The binder, a nanobody, covers a surface of a PRC-barrel domain-containing protein from Aureimonas that runs from an exposed strand edge, across a patch of hydrophobic and acidic side chains, to a helix and loop near the C-terminus. All structures and binding outcomes here come from computation, not experiment.

Target sequence: MTFRTLGLATTLAAFTFGASAQAQVVRIIELEDNVIVPAFNISVGELEKQALTDAAGNRIGDIEEVIGTAENGPTALVIDLENSDLDVIVPLERFQNTNGVLTVNMTPEELAALPAYDD

Starting binder: QLQLVESGGGLVQPGGSLRLSCEASGFTSNTDYMGWYRQAPGKQRELVAYIGSGDRALYADSVKGRFTISRDNAKNTVYLQMNSLRPEDTAIYYCAKIEFGSKRTFDIYWGKGTPVTVSS

In silico complex, binder last:
Amino acid sequence: MTFRTLGLATTLAAFTFGASAQAQVVRIIELEDNVIVPAFNISVGELEKQALTDAAGNRIGDIEEVIGTAENGPTALVIDLENSDLDVIVPLERFQNTNGVLTVNMTPEELAALPAYDD
Amino acid sequence: QLQLVESGGGLVQPGGSLRLSCEASGFTSNTDYMGWYRQAPGKQRELVAYIGSGDRALYADSVKGRFTISRDNAKNTVYLQMNSLRPEDTAIYYCAKIEFGSKRTFDIYWGKGTPVTVSS
Repeated sequence: MTFRTLGLATTLAAFTFGASAQAQVVRIIELEDNVIVPAFNISVGELEKQALTDAAGNRIGDIEEVIGTAENGPTALVIDLENSDLDVIVPLERFQNTNGVLTVNMTPEELAALPAYDD
Repeated sequence: QLQLVESGGGLVQPGGSLRLSCEASGFTSNTDYMGWYRQAPGKQRELVAYIGSGDRALYADSVKGRFTISRDNAKNTVYLQMNSLRPEDTAIYYCAKIEFGSKRTFDIYWGKGTPVTVSS
């Protein structure tokens, strides 16, 4: 039996950066399928299977990954847009999940401005 | 040393203007994928304006038509021109920059923030 209580490192990190001009960094990673997405109360794996539409109900593309931080969990989706070679990163708050259908509240122009991965 | 240094915040009356600056240093990319977020007391940090590659900009609905994001790549600096300021624009404004890694990872770098107060 092993219990891991690794909360000690957080206190030390907070004081080291108080006087520095150095930027604070947050690492964004792909989350595992069993992680729960609290905003929708479903797992990453279940969310990735859902249909994705715009506000008018038109299909937009596919959910490729759920990304976020190890500490705070899901923050964004990587979306493979139907008619684009780029995968765009869309903040999770832009989505609503209703009866297994994700809807994104962004125009095509707004989506095109988002950070994107090639392929 | 990676740095994001904000400036230009302050106290201003409703209807006034401020120009925020964020100078990036130590990054391998230019000013692509930089933007401004704000956090009012008791609220979550929210996007204000963001500039991607090719000078494409994204604005929050609440600031469209009043705020303009721009950049000067020669100075590694991004600006937020804030016009027609309202009391509800009062917040700490944070500069953010995205650096992409491999395999769908990336880092978000944050500045310390610059306070903006819109009050008579």

Residues are numbered sequentially along each chain, not by an antibody scheme. Each mutant is built on and compared with the working design, the best binder so far.

## Mutant 1

Q: The binder's framework Y50 neighbour to CDR2 aside, true or false: Y50->V with Y109->N strengthens predicted binding? Binder Y50, in CDR2, rests on target P115, and Y109, in CDR3, lies against target A23 and V25.

A: False; predicted binding gets much weaker. No reliable pose emerges. Smaller side chains may give up useful ring packing, but the effects of the two changes cannot be separated.

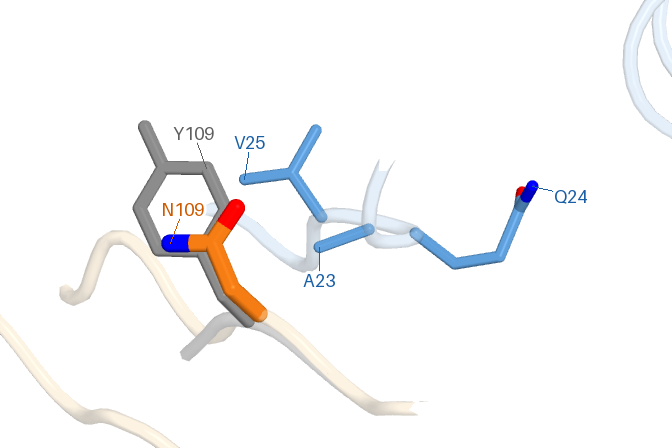
Y109->N overlaid on the working design's pose, with the old side chain gray, the new one orange, and target A23, Q24 and V25 blue. These views use one predicted model apiece and draw its polar contacts as dashes; some don't hold up in repeat predictions, and the text doesn't count them.

## Mutant 2

Q: Binder Y33, in CDR1, touches target P115, while Y109 covers target A23 and V25. What do Y33->L and Y109->K together do to binding?

A: They are predicted to impair it severely. The binder cannot be placed with confidence. A charged lysine may be a poor substitute for a ring on this nonpolar patch, though Y33->L could also contribute.

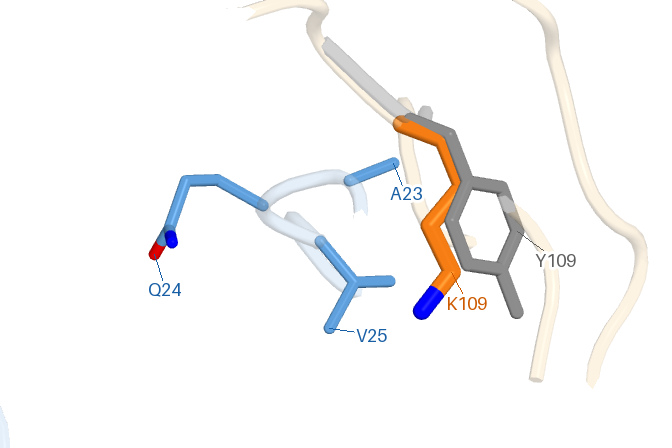
Y109->K overlaid on the working design's pose, beside target A23, Q24 and V25.

## Mutant 3

Q: Y33->L with Y109->W replaces the same tyrosines, over target P115 and over A23 and V25. Is this an upgrade or a downgrade?

A: A predicted downgrade, again with an uncertain pose. It differs from the previous mutant only at position 109 and loses less, which suggests that a ring suits this spot better than lysine.

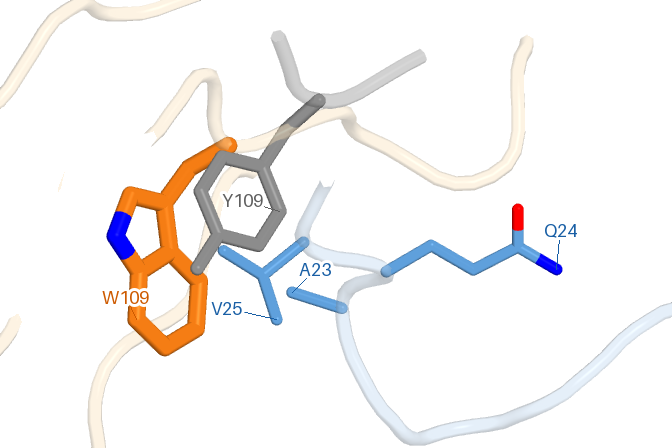
Y109->W beside target A23, Q24 and V25.

## Mutant 4

Q: In CDR3, binder F100 sits against target I89, P115, A116 and Y117, while D107 touches target V25 and forms a salt bridge with R27. With F100->Y and D107->L, is binding predicted to drop?

A: Yes, it is predicted to drop. The new contacts cannot be established. Leucine cannot keep the salt bridge, and tyrosine brings a hydroxyl to a largely nonpolar site, so either change may be responsible.

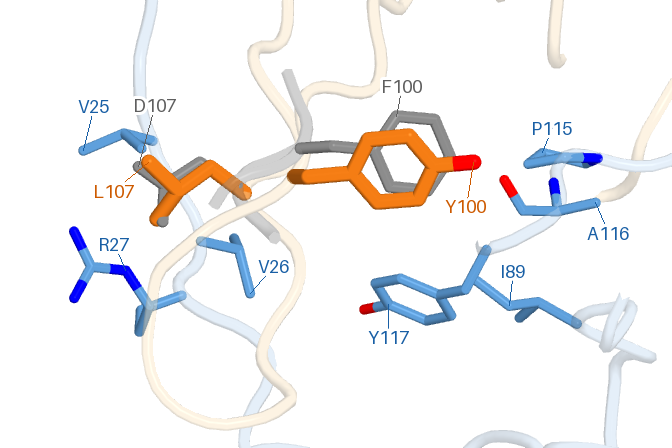
F100->Y and D107->L overlaid on the working design's pose, near target V25, R27, I89 and P115 to Y117.

## Mutant 5

Q: Binder R104, in CDR3, touches target E30 and Y117, pairs with D87, and makes a backbone hydrogen bond to Y117. Is the binder improved by R104->M?

A: It appears not; computed binding worsens. No dependable pose is found. Methionine keeps much of arginine's length, but a nonpolar side chain probably suits these acidic neighbours poorly.

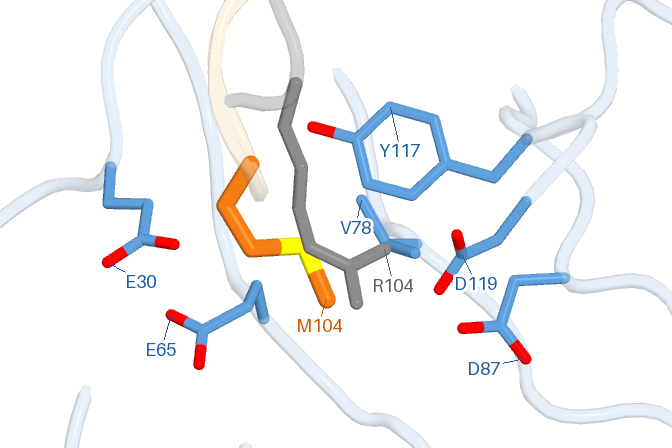
R104->M among target E30, E65, V78, D87, Y117 and D119.

## Mutant 6

Q: Binder T105, in CDR3, only grazes target I28 and Y117. True or false: T105->S strengthens binding?

A: False; predicted binding is essentially unchanged. S105 makes a backbone hydrogen bond to target Y117, with no evident benefit. Threonine's extra methyl group seems to contribute little.

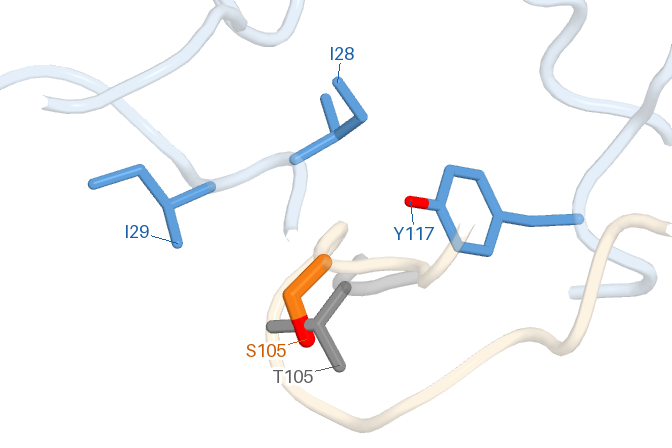
T105->S beside target I28, I29 and Y117.

## Mutant 7

Q: The ring of binder Y33 leans on target P115. What does Y33->Q do to binding?

A: It leaves modelled binding about the same. Glutamine only skims target P115 and A116, so the ring appears dispensable, perhaps because binder Y50, I98 and F100 also surround that proline.

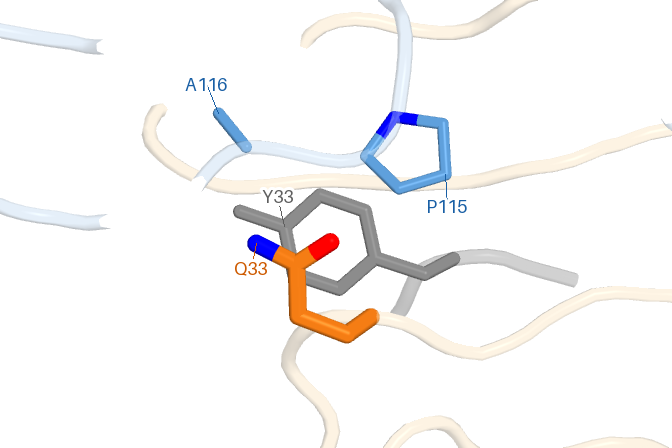
Y33->Q beside target P115 and A116.

## Mutant 8

Q: Binder L58, in CDR2, contacts target M106 and E110, and F100 meets target I89 and P115 to Y117. Is L58->R with F100->Y an upgrade or a downgrade?

A: A large predicted downgrade, with no trustworthy pose. Arginine might be repelled by nearby target R94, but the hydroxyl added at binder position 100 could equally be the cause.

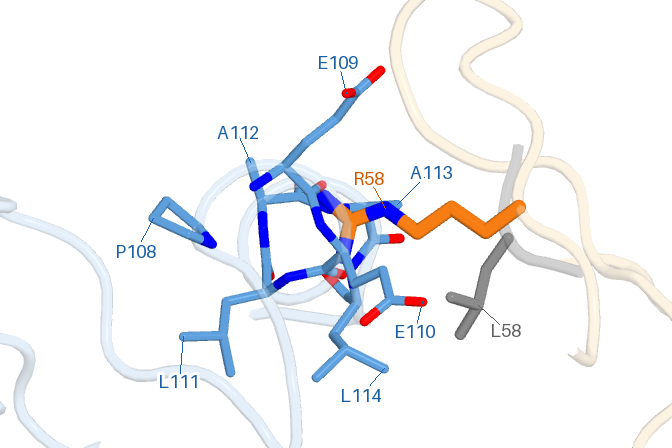
L58->R overlaid on the working design's pose, beside target P108 to L114.

## Mutant 9

Q: Binder Y33 rests on target P115, and A57, in CDR2, hardly reaches target A113. Assume Y33->N and A57->T are introduced. Is binding predicted to drop?

A: No, it is predicted to rise, and both changes enter the working design. N33 has only faint contact with P115, as does T57 with A113. These contacts do not explain the gain, and neither change can be credited alone.

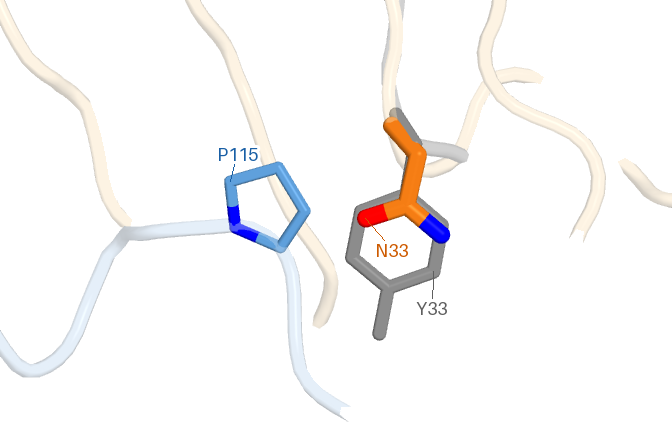
Y33->N beside target P115.

## Mutant 10

Q: Binder G52, in CDR2, brushes target A113, and K103, in CDR3, brushes target E30. Is the binder improved by G52->F with K103->P?

A: It appears not; predicted binding worsens sharply. The pose is unresolved. Phenylalanine may not fit where glycine sits, or proline may distort the CDR3 backbone.

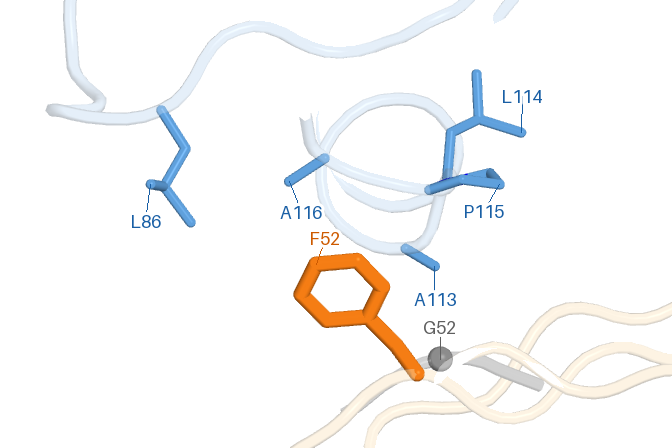
G52->F near target L86 and A113 to A116.

## Mutant 11

Q: Binder R104 lies against target E30, D87 and Y117, with a salt bridge to D87 and a backbone hydrogen bond to Y117. True or false: R104->I strengthens binding?

A: False; computed binding gets far weaker, and no convincing pose remains. As with methionine, the likely problem is a nonpolar group among acids. Isoleucine's branching close to the backbone may add strain.

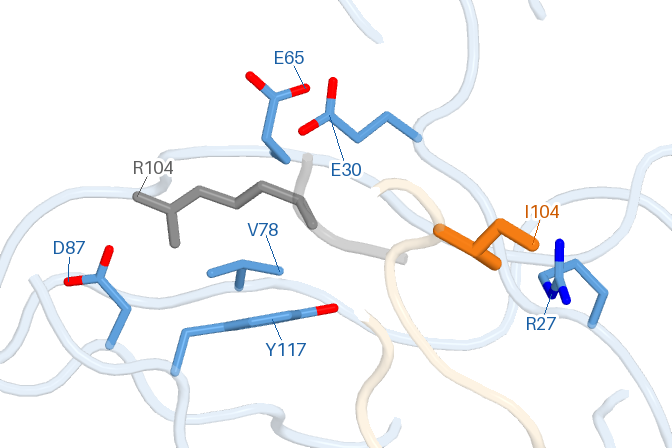
R104->I overlaid on the working design's pose, among target R27, E30, E65, V78, D87 and Y117.

## Mutant 12

Q: Binder N30, in CDR1, has no consistent contact with the target. What does N30->S do to binding?

A: It leaves predicted binding about level. Serine finds no steady partner either, as fits a position outside the interface. A contact between binder Q1 and target Q22 disappears at no apparent cost.

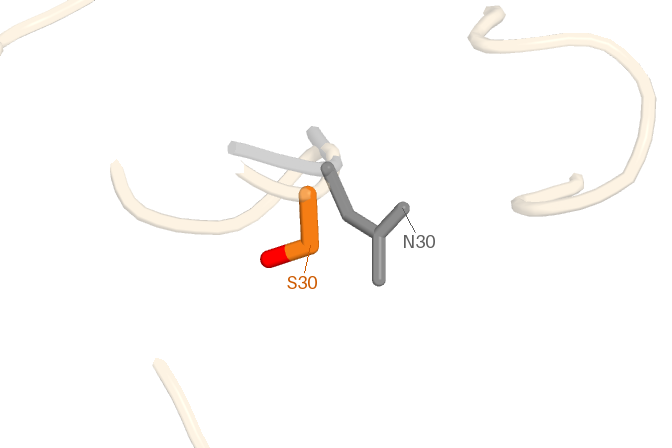
N30->S, with no target residue close enough to be drawn.

## Mutant 13

Q: Binder L58 sits against target M106, E110 and L114. Is L58->Y an upgrade or a downgrade?

A: A predicted upgrade, and it joins the working design. Y58 lies on target A113 and L114 and hydrogen-bonds to R94. Tyrosine probably suits this site by offering both a broad ring for packing and a polar tip.

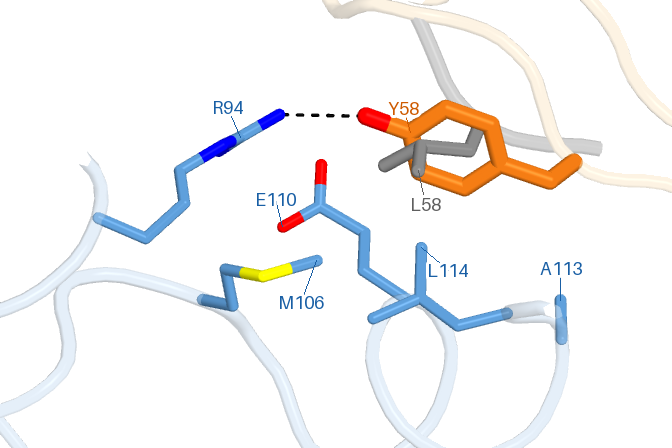
L58->Y among target R94, M106, E110, A113 and L114.

## Mutant 14

Q: Binder T105 now touches target I29. If T105->M is introduced, is binding predicted to drop?

A: No, it is predicted to rise, and the change is kept. M105 settles against target R27. Its long, flexible side chain may reach nonpolar surface along the strand, such as the arginine's stem, that threonine and serine cannot.

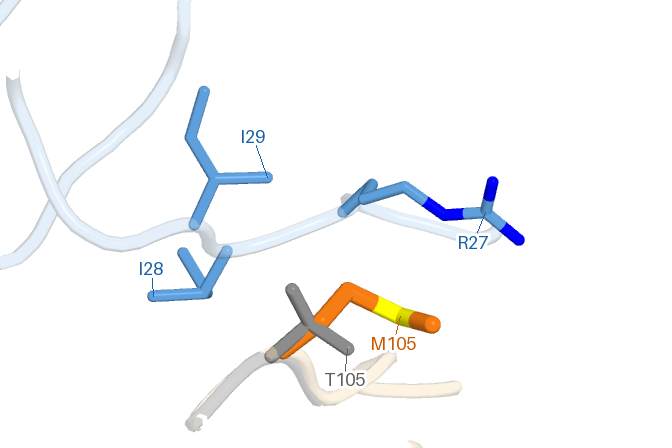
T105->M beside target R27, I28 and I29.

## Mutant 15

Q: Binder Y58 covers target A113 and L114. Is the binder improved by Y58->I?

A: It appears not; modelled binding worsens greatly. I58 touches target E110 instead, and target R27 trades its packing with binder M105 for D107. Both leucine and isoleucine trail tyrosine here, suggesting that hydrophobicity alone cannot replace the ring's shape and reach.

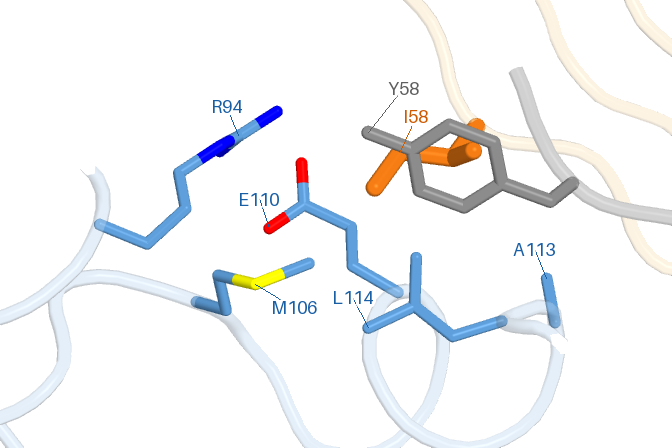
Y58->I among target R94, M106, E110, A113 and L114.

## Mutant 16

Q: Binder F100 nestles against target I89, A116 and Y117. True or false: F100->Y alone strengthens binding?

A: False; predicted binding gets much weaker. Y100 keeps A116 and Y117 and hydrogen-bonds to the A116 backbone, but loses I89. Elsewhere, binder R104 gains contact with target E30, and M105 with target I29. The hydroxyl probably shifts the ring off its hydrophobic seat, which may also contribute to the losses in both earlier mutants carrying this change.

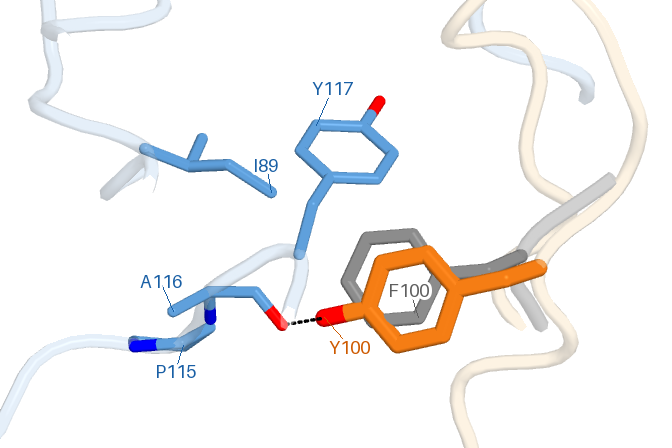
F100->Y among target I89, P115, A116 and Y117.

## Mutant 17

Q: Binder K103 grazes target E30. Binder R104 now touches target E65, D87 and Y117, with salt bridges to E65, D87 and D119 and a backbone hydrogen bond to Y117. What do K103->G and R104->H together do to binding?

A: They are predicted to enhance it, and both are kept. G103 only skims target E30 and Y117. H104 makes backbone hydrogen bonds to both and fits against E30, E65, V78 and Y117, while binder M105 moves from target R27 to I29. The salt bridges thus appear replaceable. A compact polar ring may fit well here, and glycine may let the loop adjust, but neither change is tested alone.

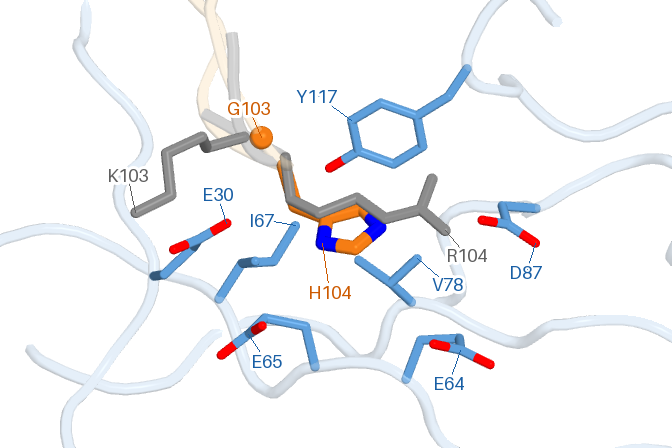
K103->G and R104->H near target E30, E65, V78, D87 and Y117.

## What this target wants

The best design overall is mutant 17, which carries Y33->N, A57->T, L58->Y, K103->G, R104->H and T105->M. Its predicted binding is far better than the starting binder's, and its interface is modelled with confidence.

Final binder: QLQLVESGGGLVQPGGSLRLSCEASGFTSNTDNMGWYRQAPGKQRELVAYIGSGDRTYYADSVKGRFTISRDNAKNTVYLQMNSLRPEDTAIYYCAKIEFGSGHMFDIYWGKGTPVTVSS

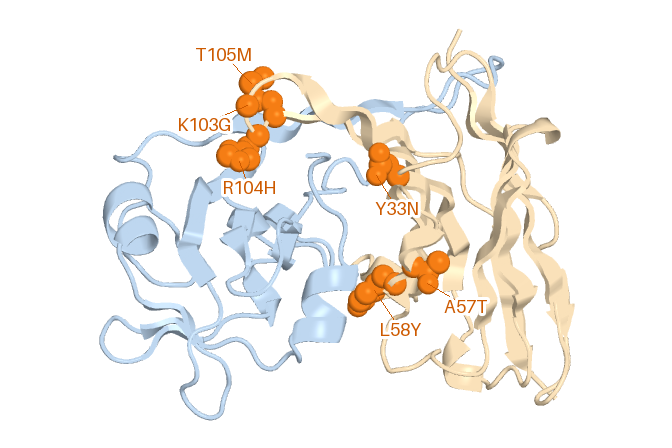
The whole final complex, with the target pale blue, the binder pale orange, and side chains that differ from the start as orange spheres.

The predictions favor a binder that pairs with the target's strand edge, through backbone hydrogen bonds from binder F106, I108 and W110 to target I28, V26 and Q24. Along this stretch they favor a long, flexible methionine at 105. Binder F106 reaches target I67 and I89, D107 pairs with target R27, and Y109 covers target A23 and V25, although no mutant isolates these three side chains.

Elsewhere in CDR3, they favor phenylalanine at 100 and a polar residue at 104, with the best result from histidine alongside glycine at 103. In CDR2, they favor tyrosine at 58, against target A113 and L114 and within reach of R94. Binder position 33 does not appear to need a ring, and asparagine there is favored as a pair with threonine at 57.

The predictions argue against a hydroxyl on the ring at 100, nonpolar side chains at 104 and aliphatic ones at 58. Replacing Y50, D107 or Y109, or combining bulk at 52 with proline at 103, also looks risky, though that evidence comes only from paired changes.